Engineer: How does a small protein grip a site where tryptophans and histidines lie among charged side chains? The target is an Actinomycetes protein containing an Activator of Hsp90 ATPase homologue 1/2-like C-terminal domain, and the binder is an 82-residue minibinder.

The target sequence: MNRLLGSVRTVEGKAVVRMEDVYGTDIDDLWSALIDPDRLARWVARVDGDLRLGGMFEASFTSGWEGPGRVDVCEPPHRLLVTMSPGQDDSTVIEVELTPVGDETRMVLEERGLPIEHGPGHGAGWQAHVEDLAAYLAGRPTADWHTRWTELSPAYKEDGAR

The starting binder: DEIAEELIVAKAEDGDLHIDAYQYINKKGKVTRYEVTLTTPKGETVAEFPANITLKEFVELIKKELKEIEKQGIKLRIRMPR

Modelled complex:
Amino acid sequence: MNRLLGSVRTVEGKAVVRMEDVYGTDIDDLWSALIDPDRLARWVARVDGDLRLGGMFEASFTSGWEGPGRVDVCEPPHRLLVTMSPGQDDSTVIEVELTPVGDETRMVLEERGLPIEHGPGHGAGWQAHVEDLAAYLAGRPTADWHTRWTELSPAYKEDGAR
Amino acid sequence: DEIAEELIVAKAEDGDLHIDAYQYINKKGKVTRYEVTLTTPKGETVAEFPANITLKEFVELIKKELKEIEKQGIKLRIRMPR
């Protein structure tokens, strides 16, 4: 049985996916992994464009998803908020908050604005990504995202029915 | 006993074309087959594929087919997990 790092909930008729974990590195290093394109490509997505506040970028996720994003909040080293597919009816918000925990760092990631039926799939997807983040930070190989997503999906579909 | 997992939904902006791609997963988390449904005003066509390719390969195949549709001038709204 796979241990879940996240949960899915409903807010105002939309799904919210939340991931929370503690990573074995300091806040400045983890922040760099969130905003440096060369590092992002190691665990979640290739990005092209501008990742500064107000910037527009194109992302190609390890899942195969491709699309635009916009940086709406960038408060180093604590908070990043991006809008995916800005101006489209399937737009969502991804918010990441970092806090120190001793020599380590807690990361809370939420994707909000999802159709309810898509919550569980995005839950499994974000867990697969953040497991790759943990592996990357530890100097270990990342997994095959699609294999891991498939393994996690049943548990998130059951959890999401709550 | 299988779980249907929606992979890709593509809808034409004009509303007349809808493509859904699914995988089916057993309780151990293994893919047993893939399914693509094409919906037009004339009806629904379903194609099933054995799990003899990986999910990553299937996703790339579907994305390639969606690009071919867009080359014909049809603008698609595509949803899939990030």

Analyst: It has to combine nonpolar packing with well-placed polar partners. Every structure and binding change here is a computed prediction, unconfirmed by measurement.

Engineer: Does changing the binder's Met80 to Leu, in strand 5, strengthen or weaken the complex?

Analyst: Weakens it, by prediction, so Met80 stays. Both side chains rest against the target's Gly64 and Trp65, so the contacts don't explain the loss. Perhaps flexible methionine fits that surface better than branched leucine.

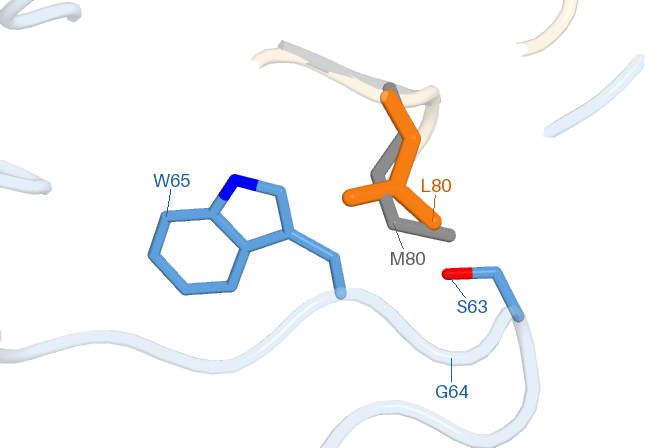
Met80 to Leu, with the old side chain gray, the new one orange, and target Ser63, Gly64 and Trp65 blue. Dashes in these pictures mark polar contacts in a single prediction; the text counts only contacts that most of the models share.

Engineer: Would the Pro81 to Ile variant, altered in the C-terminal loop, bind weaker or stronger than the starting design?

Analyst: Stronger, the predictions say, and it becomes the best design so far. Isoleucine keeps proline's backbone hydrogen bond to target Ser63 and its contact with Trp149, while adding Gly121, His122 and Trp145. The larger hydrophobic group probably fills this aromatic patch more completely.

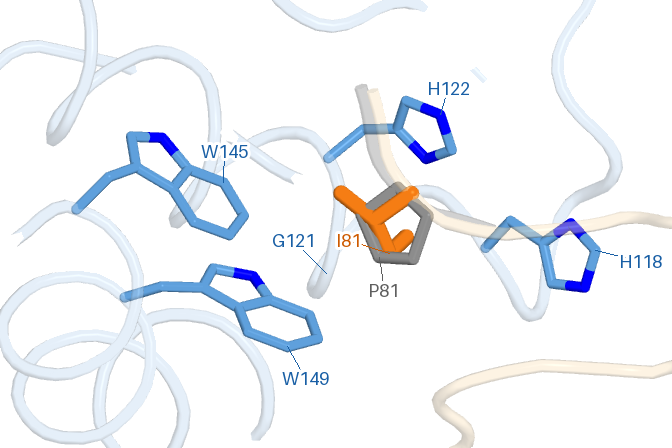
Pro81 to Ile, with target His118, Gly121, His122, Trp145 and Trp149.

Engineer: If Leu7 to Ile, in strand 1, were the only difference from the best design so far, would binding remain the same?

Analyst: Yes, it is expected to stay about the same, and Leu7 is retained. Leucine lies against target Trp149, whereas isoleucine only grazes it, apparently at little cost.

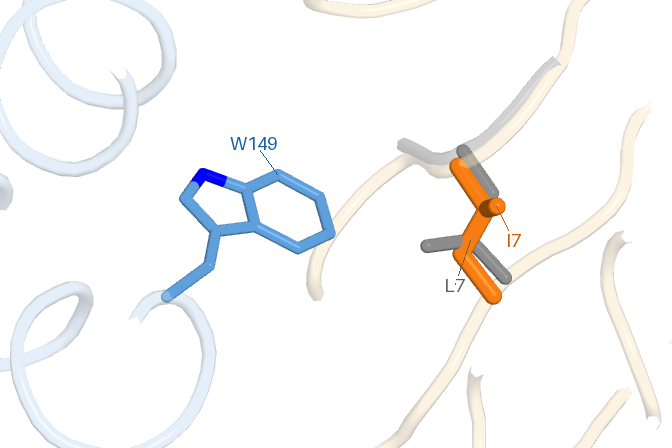
Leu7 to Ile, with target Trp149.

Engineer: How does Arg82 to Pro, at the binder's C-terminus, compare in affinity with the best design so far?

Analyst: It falls far short in predicted affinity and is dropped. Arginine nestles against the target's Phe61, Trp65 and Met84, makes backbone hydrogen bonds to Ser63 and His129, hydrogen-bonds to Thr92 and forms a salt bridge with Glu111. Proline trades all that for contact with target Trp145 and Trp149, and binder Ile81 also loses its bond to target Ser63.

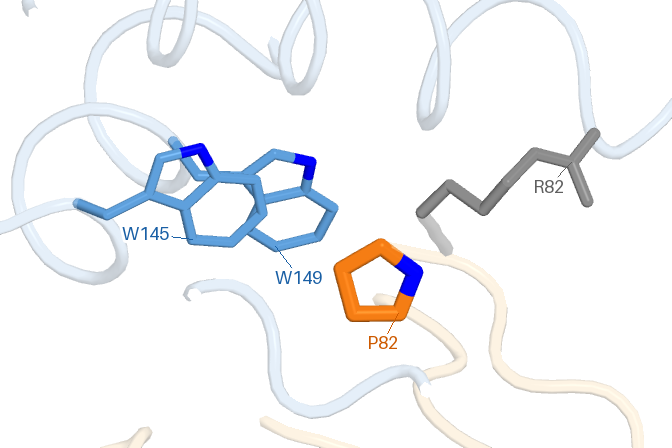
Arg82 to Pro, with target Trp145 and Trp149 and the old binder laid onto the new pose.

Engineer: Is binding lower or higher after Glu6 to Arg, in strand 1?

Analyst: Lower, as modelled, so Glu6 stays. Glutamate hydrogen-bonds to target His118, while arginine finds no lasting partner. Binder Glu5 gains a salt bridge with target Lys157, but that does not seem to compensate.

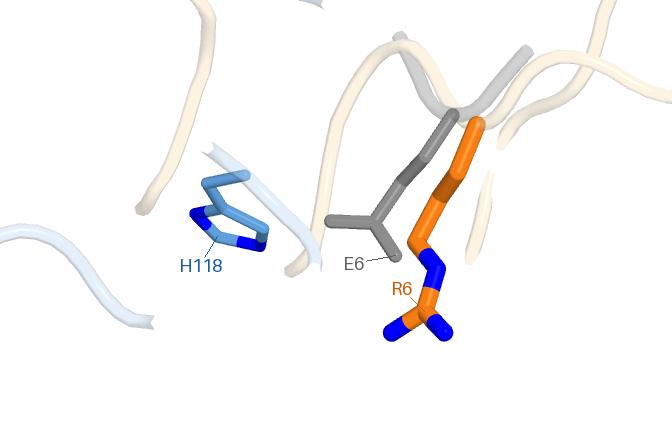
Glu6 to Arg, with target His118.

Engineer: Does Leu7 to Met strengthen or weaken the complex?

Analyst: Strengthens it, by prediction, and Met7 joins Ile81 in the best design so far. Leucine touches only Trp149 on the target; methionine also reaches Ser153 and Lys157, plausibly because it is longer and unbranched. Target Lys157 gains a salt bridge with binder Glu5 and a backbone hydrogen bond with binder Glu6. The binder's Ile8 now meets target Glu117, although its Ile3 loses contact.

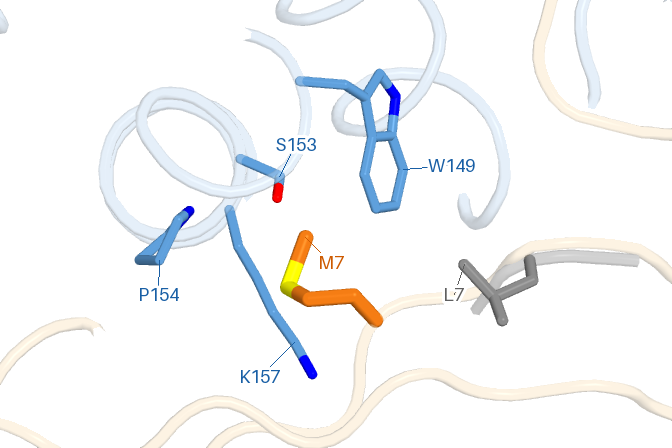
Leu7 to Met, with target Trp149, Ser153, Pro154 and Lys157 and the old binder overlaid.

Engineer: Would the Val9 to Thr variant, further along strand 1, bind weaker or stronger than that design?

Analyst: Weaker is the expectation, so Val9 stays. Valine just brushes target Trp149, and threonine just brushes His118. The cost may be indirect: the binder's Glu6 and Met7 let go of target Lys157, which contacts the binder's Ile3 and Ala4 instead.

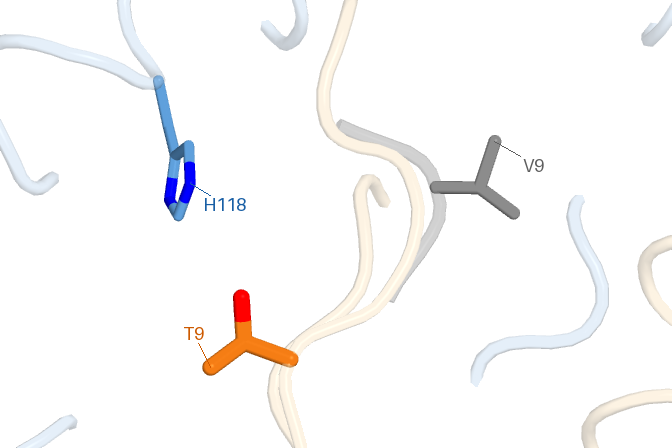
Val9 to Thr, with target His118 and the old binder overlaid.

Engineer: With Met7 now present, if Arg82 to Pro were the only difference from the best design so far, would binding remain the same?

Analyst: No, it is predicted to drop sharply, and Arg82 is kept. Proline again lies against target Trp145 and Trp149, giving up arginine's network, which here includes His122. The improved strand 1 does not appear to make up for it.

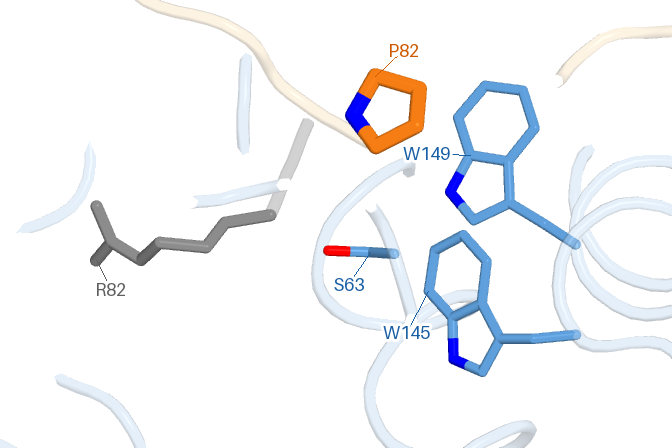
Arg82 to Pro, with target Ser63, Trp145 and Trp149 and the old binder overlaid.

Engineer: I would like to know how Glu5 to Phe, in strand 1, compares in affinity with the best design so far.

Analyst: It falls short in computed affinity, so Glu5 stays. Phenylalanine spreads over target Trp149, Ser153, Pro154 and Lys157, but forfeits the salt bridge to that lysine. Binder Glu6 loses its backbone bond, and Met7 leaves target Ser153 and Lys157. The ring may be competing for surface that methionine already covers.

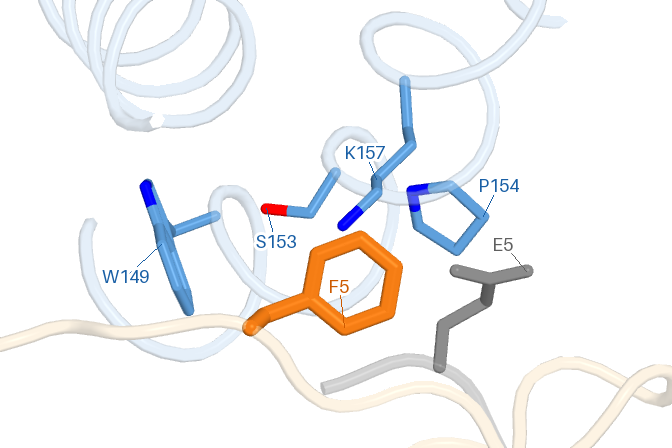
Glu5 to Phe, with target Trp149, Ser153, Pro154 and Lys157 and the old binder overlaid.

Engineer: Is binding lower or higher after Asp20 to Asn, in strand 2?

Analyst: Lower, by prediction, and Asp20 remains. Neither residue holds a stable contact with the target, so there is no direct explanation. The binder's Glu5 and Glu6 lose their bonds to target Lys157, which suggests an indirect effect of removing the charge.

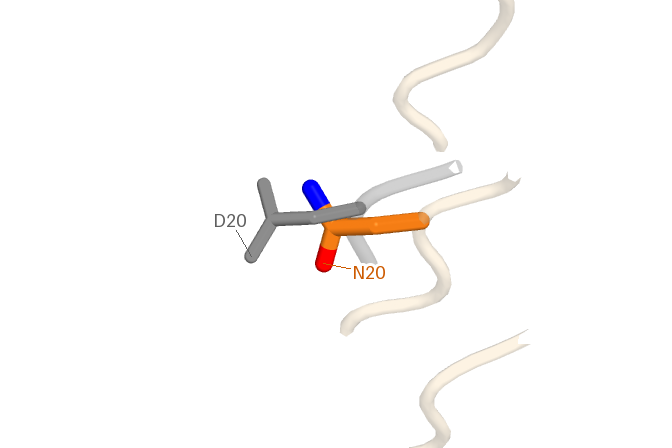
Asp20 to Asn, with no target residue near enough to draw.

Engineer: Does Glu6 to Leu strengthen or weaken the complex?

Analyst: Weakens it greatly, as modelled, so Glu6 is kept. The backbone bond to target Lys157 disappears, leucine scarcely reaches target His118, and the binder's Met7 and Ile8 lose contacts. Since arginine also fares worse here, glutamate may help position the strand, even when its direct bond comes from the backbone.

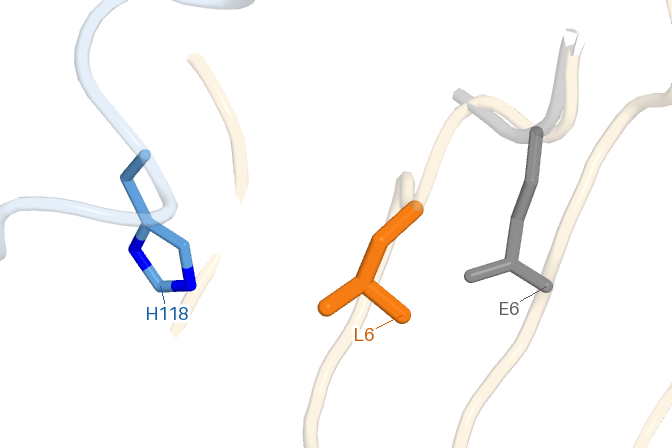
Glu6 to Leu, with target His118 and the old binder overlaid.

Engineer: Would the Gln23 to Gly variant, in strand 2, bind weaker or stronger than the best design so far?

Analyst: Probably neither; the predictions are roughly equal, and Gln23 stays. Glutamine touches and hydrogen-bonds to target Thr150, while glycine has no persistent contact. That bond may be worth little because water can replace it, or new packing, such as binder Ile25 on target Trp149, may offset the loss.

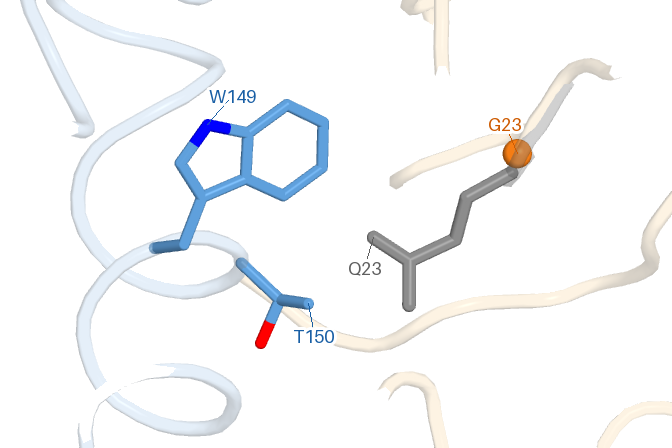
Gln23 to Gly, with target Trp149 and Thr150.

Engineer: If Arg82 to Phe were the only mutation in the best design so far, would binding remain the same?

Analyst: No, computed binding falls steeply, and Arg82 remains. The binder shifts on the target, with the ring against the target's Ser63, Gly64, Trp65, Trp145 and Trp149. Phenylalanine cannot supply the salt bridge to target Glu111 or the hydrogen bond to Thr92, so bulk alone seems a poor substitute.

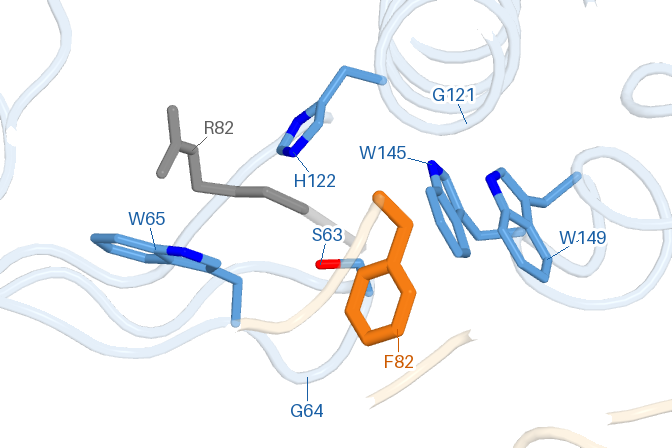
Arg82 to Phe, with target Ser63, Gly64, Trp65, Gly121, His122, Trp145 and Trp149.

Engineer: How does Leu55 to Gln, in helix 1, compare in affinity with the best design so far?

Analyst: It is predicted to fall short, so Leu55 stays. Leucine sits against target His146 and Trp149, whereas glutamine touches and hydrogen-bonds to Thr150. Nonpolar cover for those rings is probably worth more than the new bond, though the binder's Glu5 and Glu6 also lose their bonds to target Lys157.

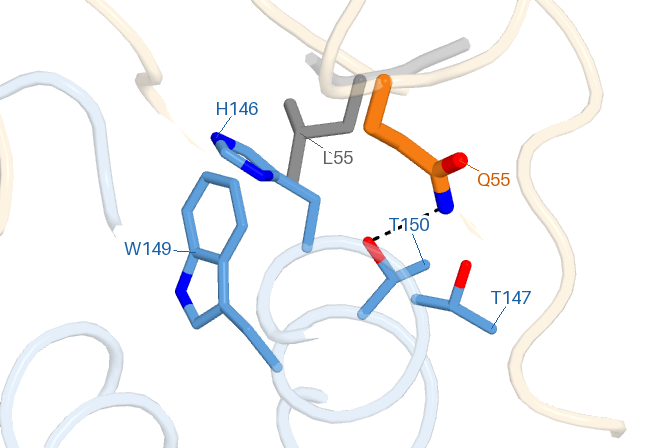
Leu55 to Gln, with target His146, Thr147, Trp149 and Thr150.

Engineer: Is binding lower or higher after Ile8 to Arg, in strand 1?

Analyst: Far lower, by prediction, and Ile8 is retained. Isoleucine leans on target Glu117. Arginine might look like a natural partner for that acid, but the variant cannot be placed reliably on the target, so there are no new contacts to interpret. Losing a strand-favoring, beta-branched residue is one possible cause.

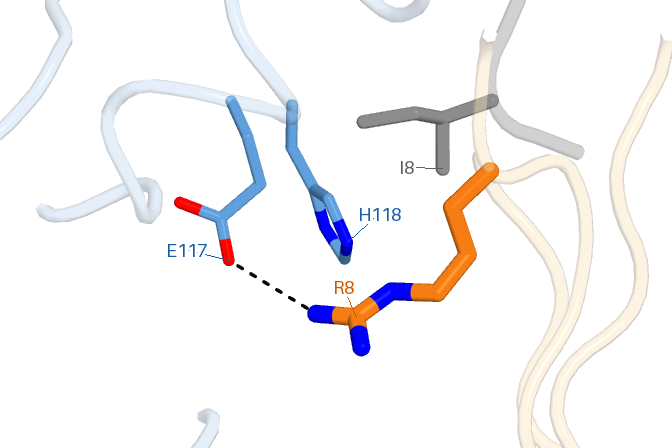
Ile8 to Arg, with target Glu117 and His118.

Engineer: Does Arg79 to Pro, in strand 5, strengthen or weaken the complex?

Analyst: Weakens it severely, as computed, so Arg79 stays. Arginine hydrogen-bonds to the backbone of target Asp89 and lies along Asp90, Pro115 and His118. Proline merely skims target Trp65. Lacking a backbone NH, it may also distort the strand that leads to binder Arg82.

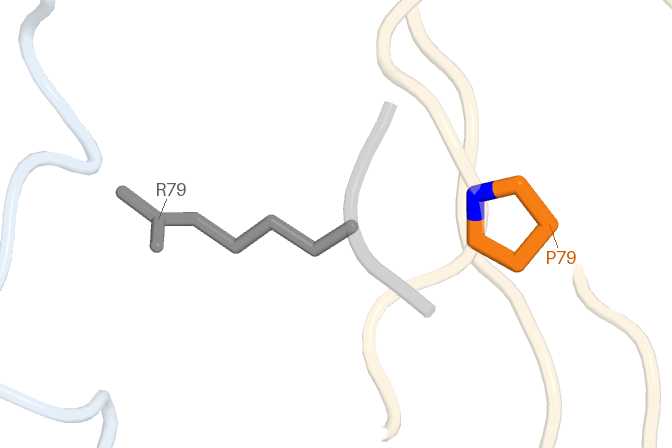
Arg79 to Pro, with the old binder overlaid and no target residue near enough to draw.

Engineer: Would the Lys56 to Asn variant, in helix 1, bind weaker or stronger than the best design so far?

Analyst: Probably neither; predicted binding is about equal, and Lys56 stays. Both residues contact target His146, which suggests that this contact needs neither lysine's length nor its charge.

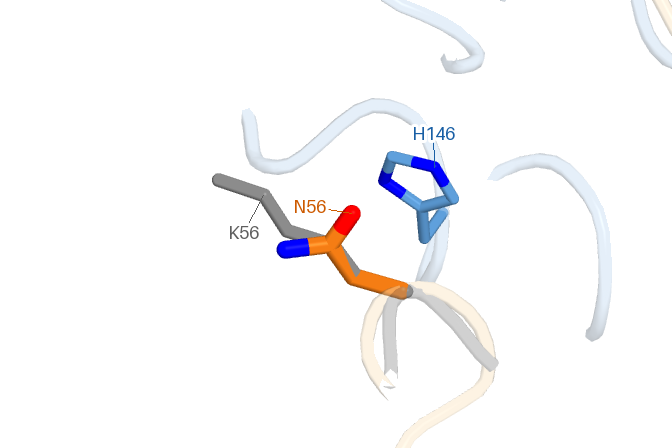
Lys56 to Asn, with target His146.

Engineer: Which design is best overall?

Analyst: The one carrying Pro81 to Ile and Leu7 to Met. It is predicted to bind far better than the start, and its interface is modelled with confidence.

Its sequence: DEIAEEMIVAKAEDGDLHIDAYQYINKKGKVTRYEVTLTTPKGETVAEFPANITLKEFVELIKKELKEIEKQGIKLRIRMIR

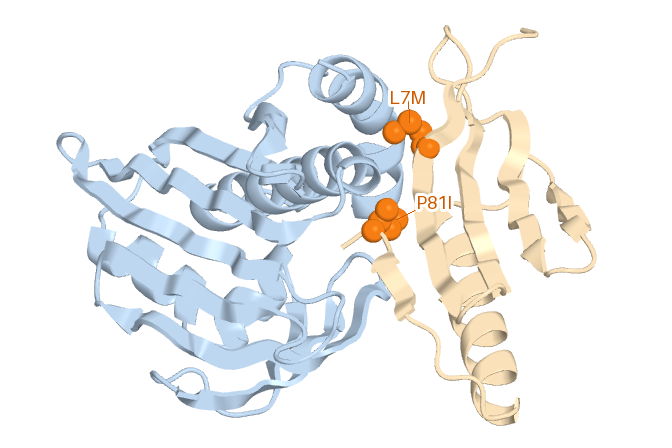
The final complex, with the target pale blue, the binder pale orange, and binder Met7 and Ile81 as orange spheres.

Engineer: What does this target want from a binder?

Analyst: The predictions favor arginine at binder position 82, pairing with target Glu111 amid aromatic packing and hydrogen bonds. They also favor arginine at 79, beside target Asp89 and Asp90, though proline is the only comparison there. Around target Trp149 they favor hydrophobic binder side chains with enough reach: isoleucine at 81, methionine at 7 and leucine at 55. Against target Trp65, methionine at binder position 80 does better than leucine.

Along the binder's first strand, they favor glutamates at 5 and 6, which engage target Lys157 by salt bridge and backbone bond respectively, together with isoleucine at 8 and valine at 9. Binder positions 23 and 56 look more tolerant, on one substitution each.

They argue against proline at 79 or 82, trading the salt bridges at 5 or 82 for aromatic bulk, and putting polar or charged groups at 8, 9 or 55. Even binder Asp20, with no direct contact, is favored over asparagine, so judge each mutation by what happens across the whole interface.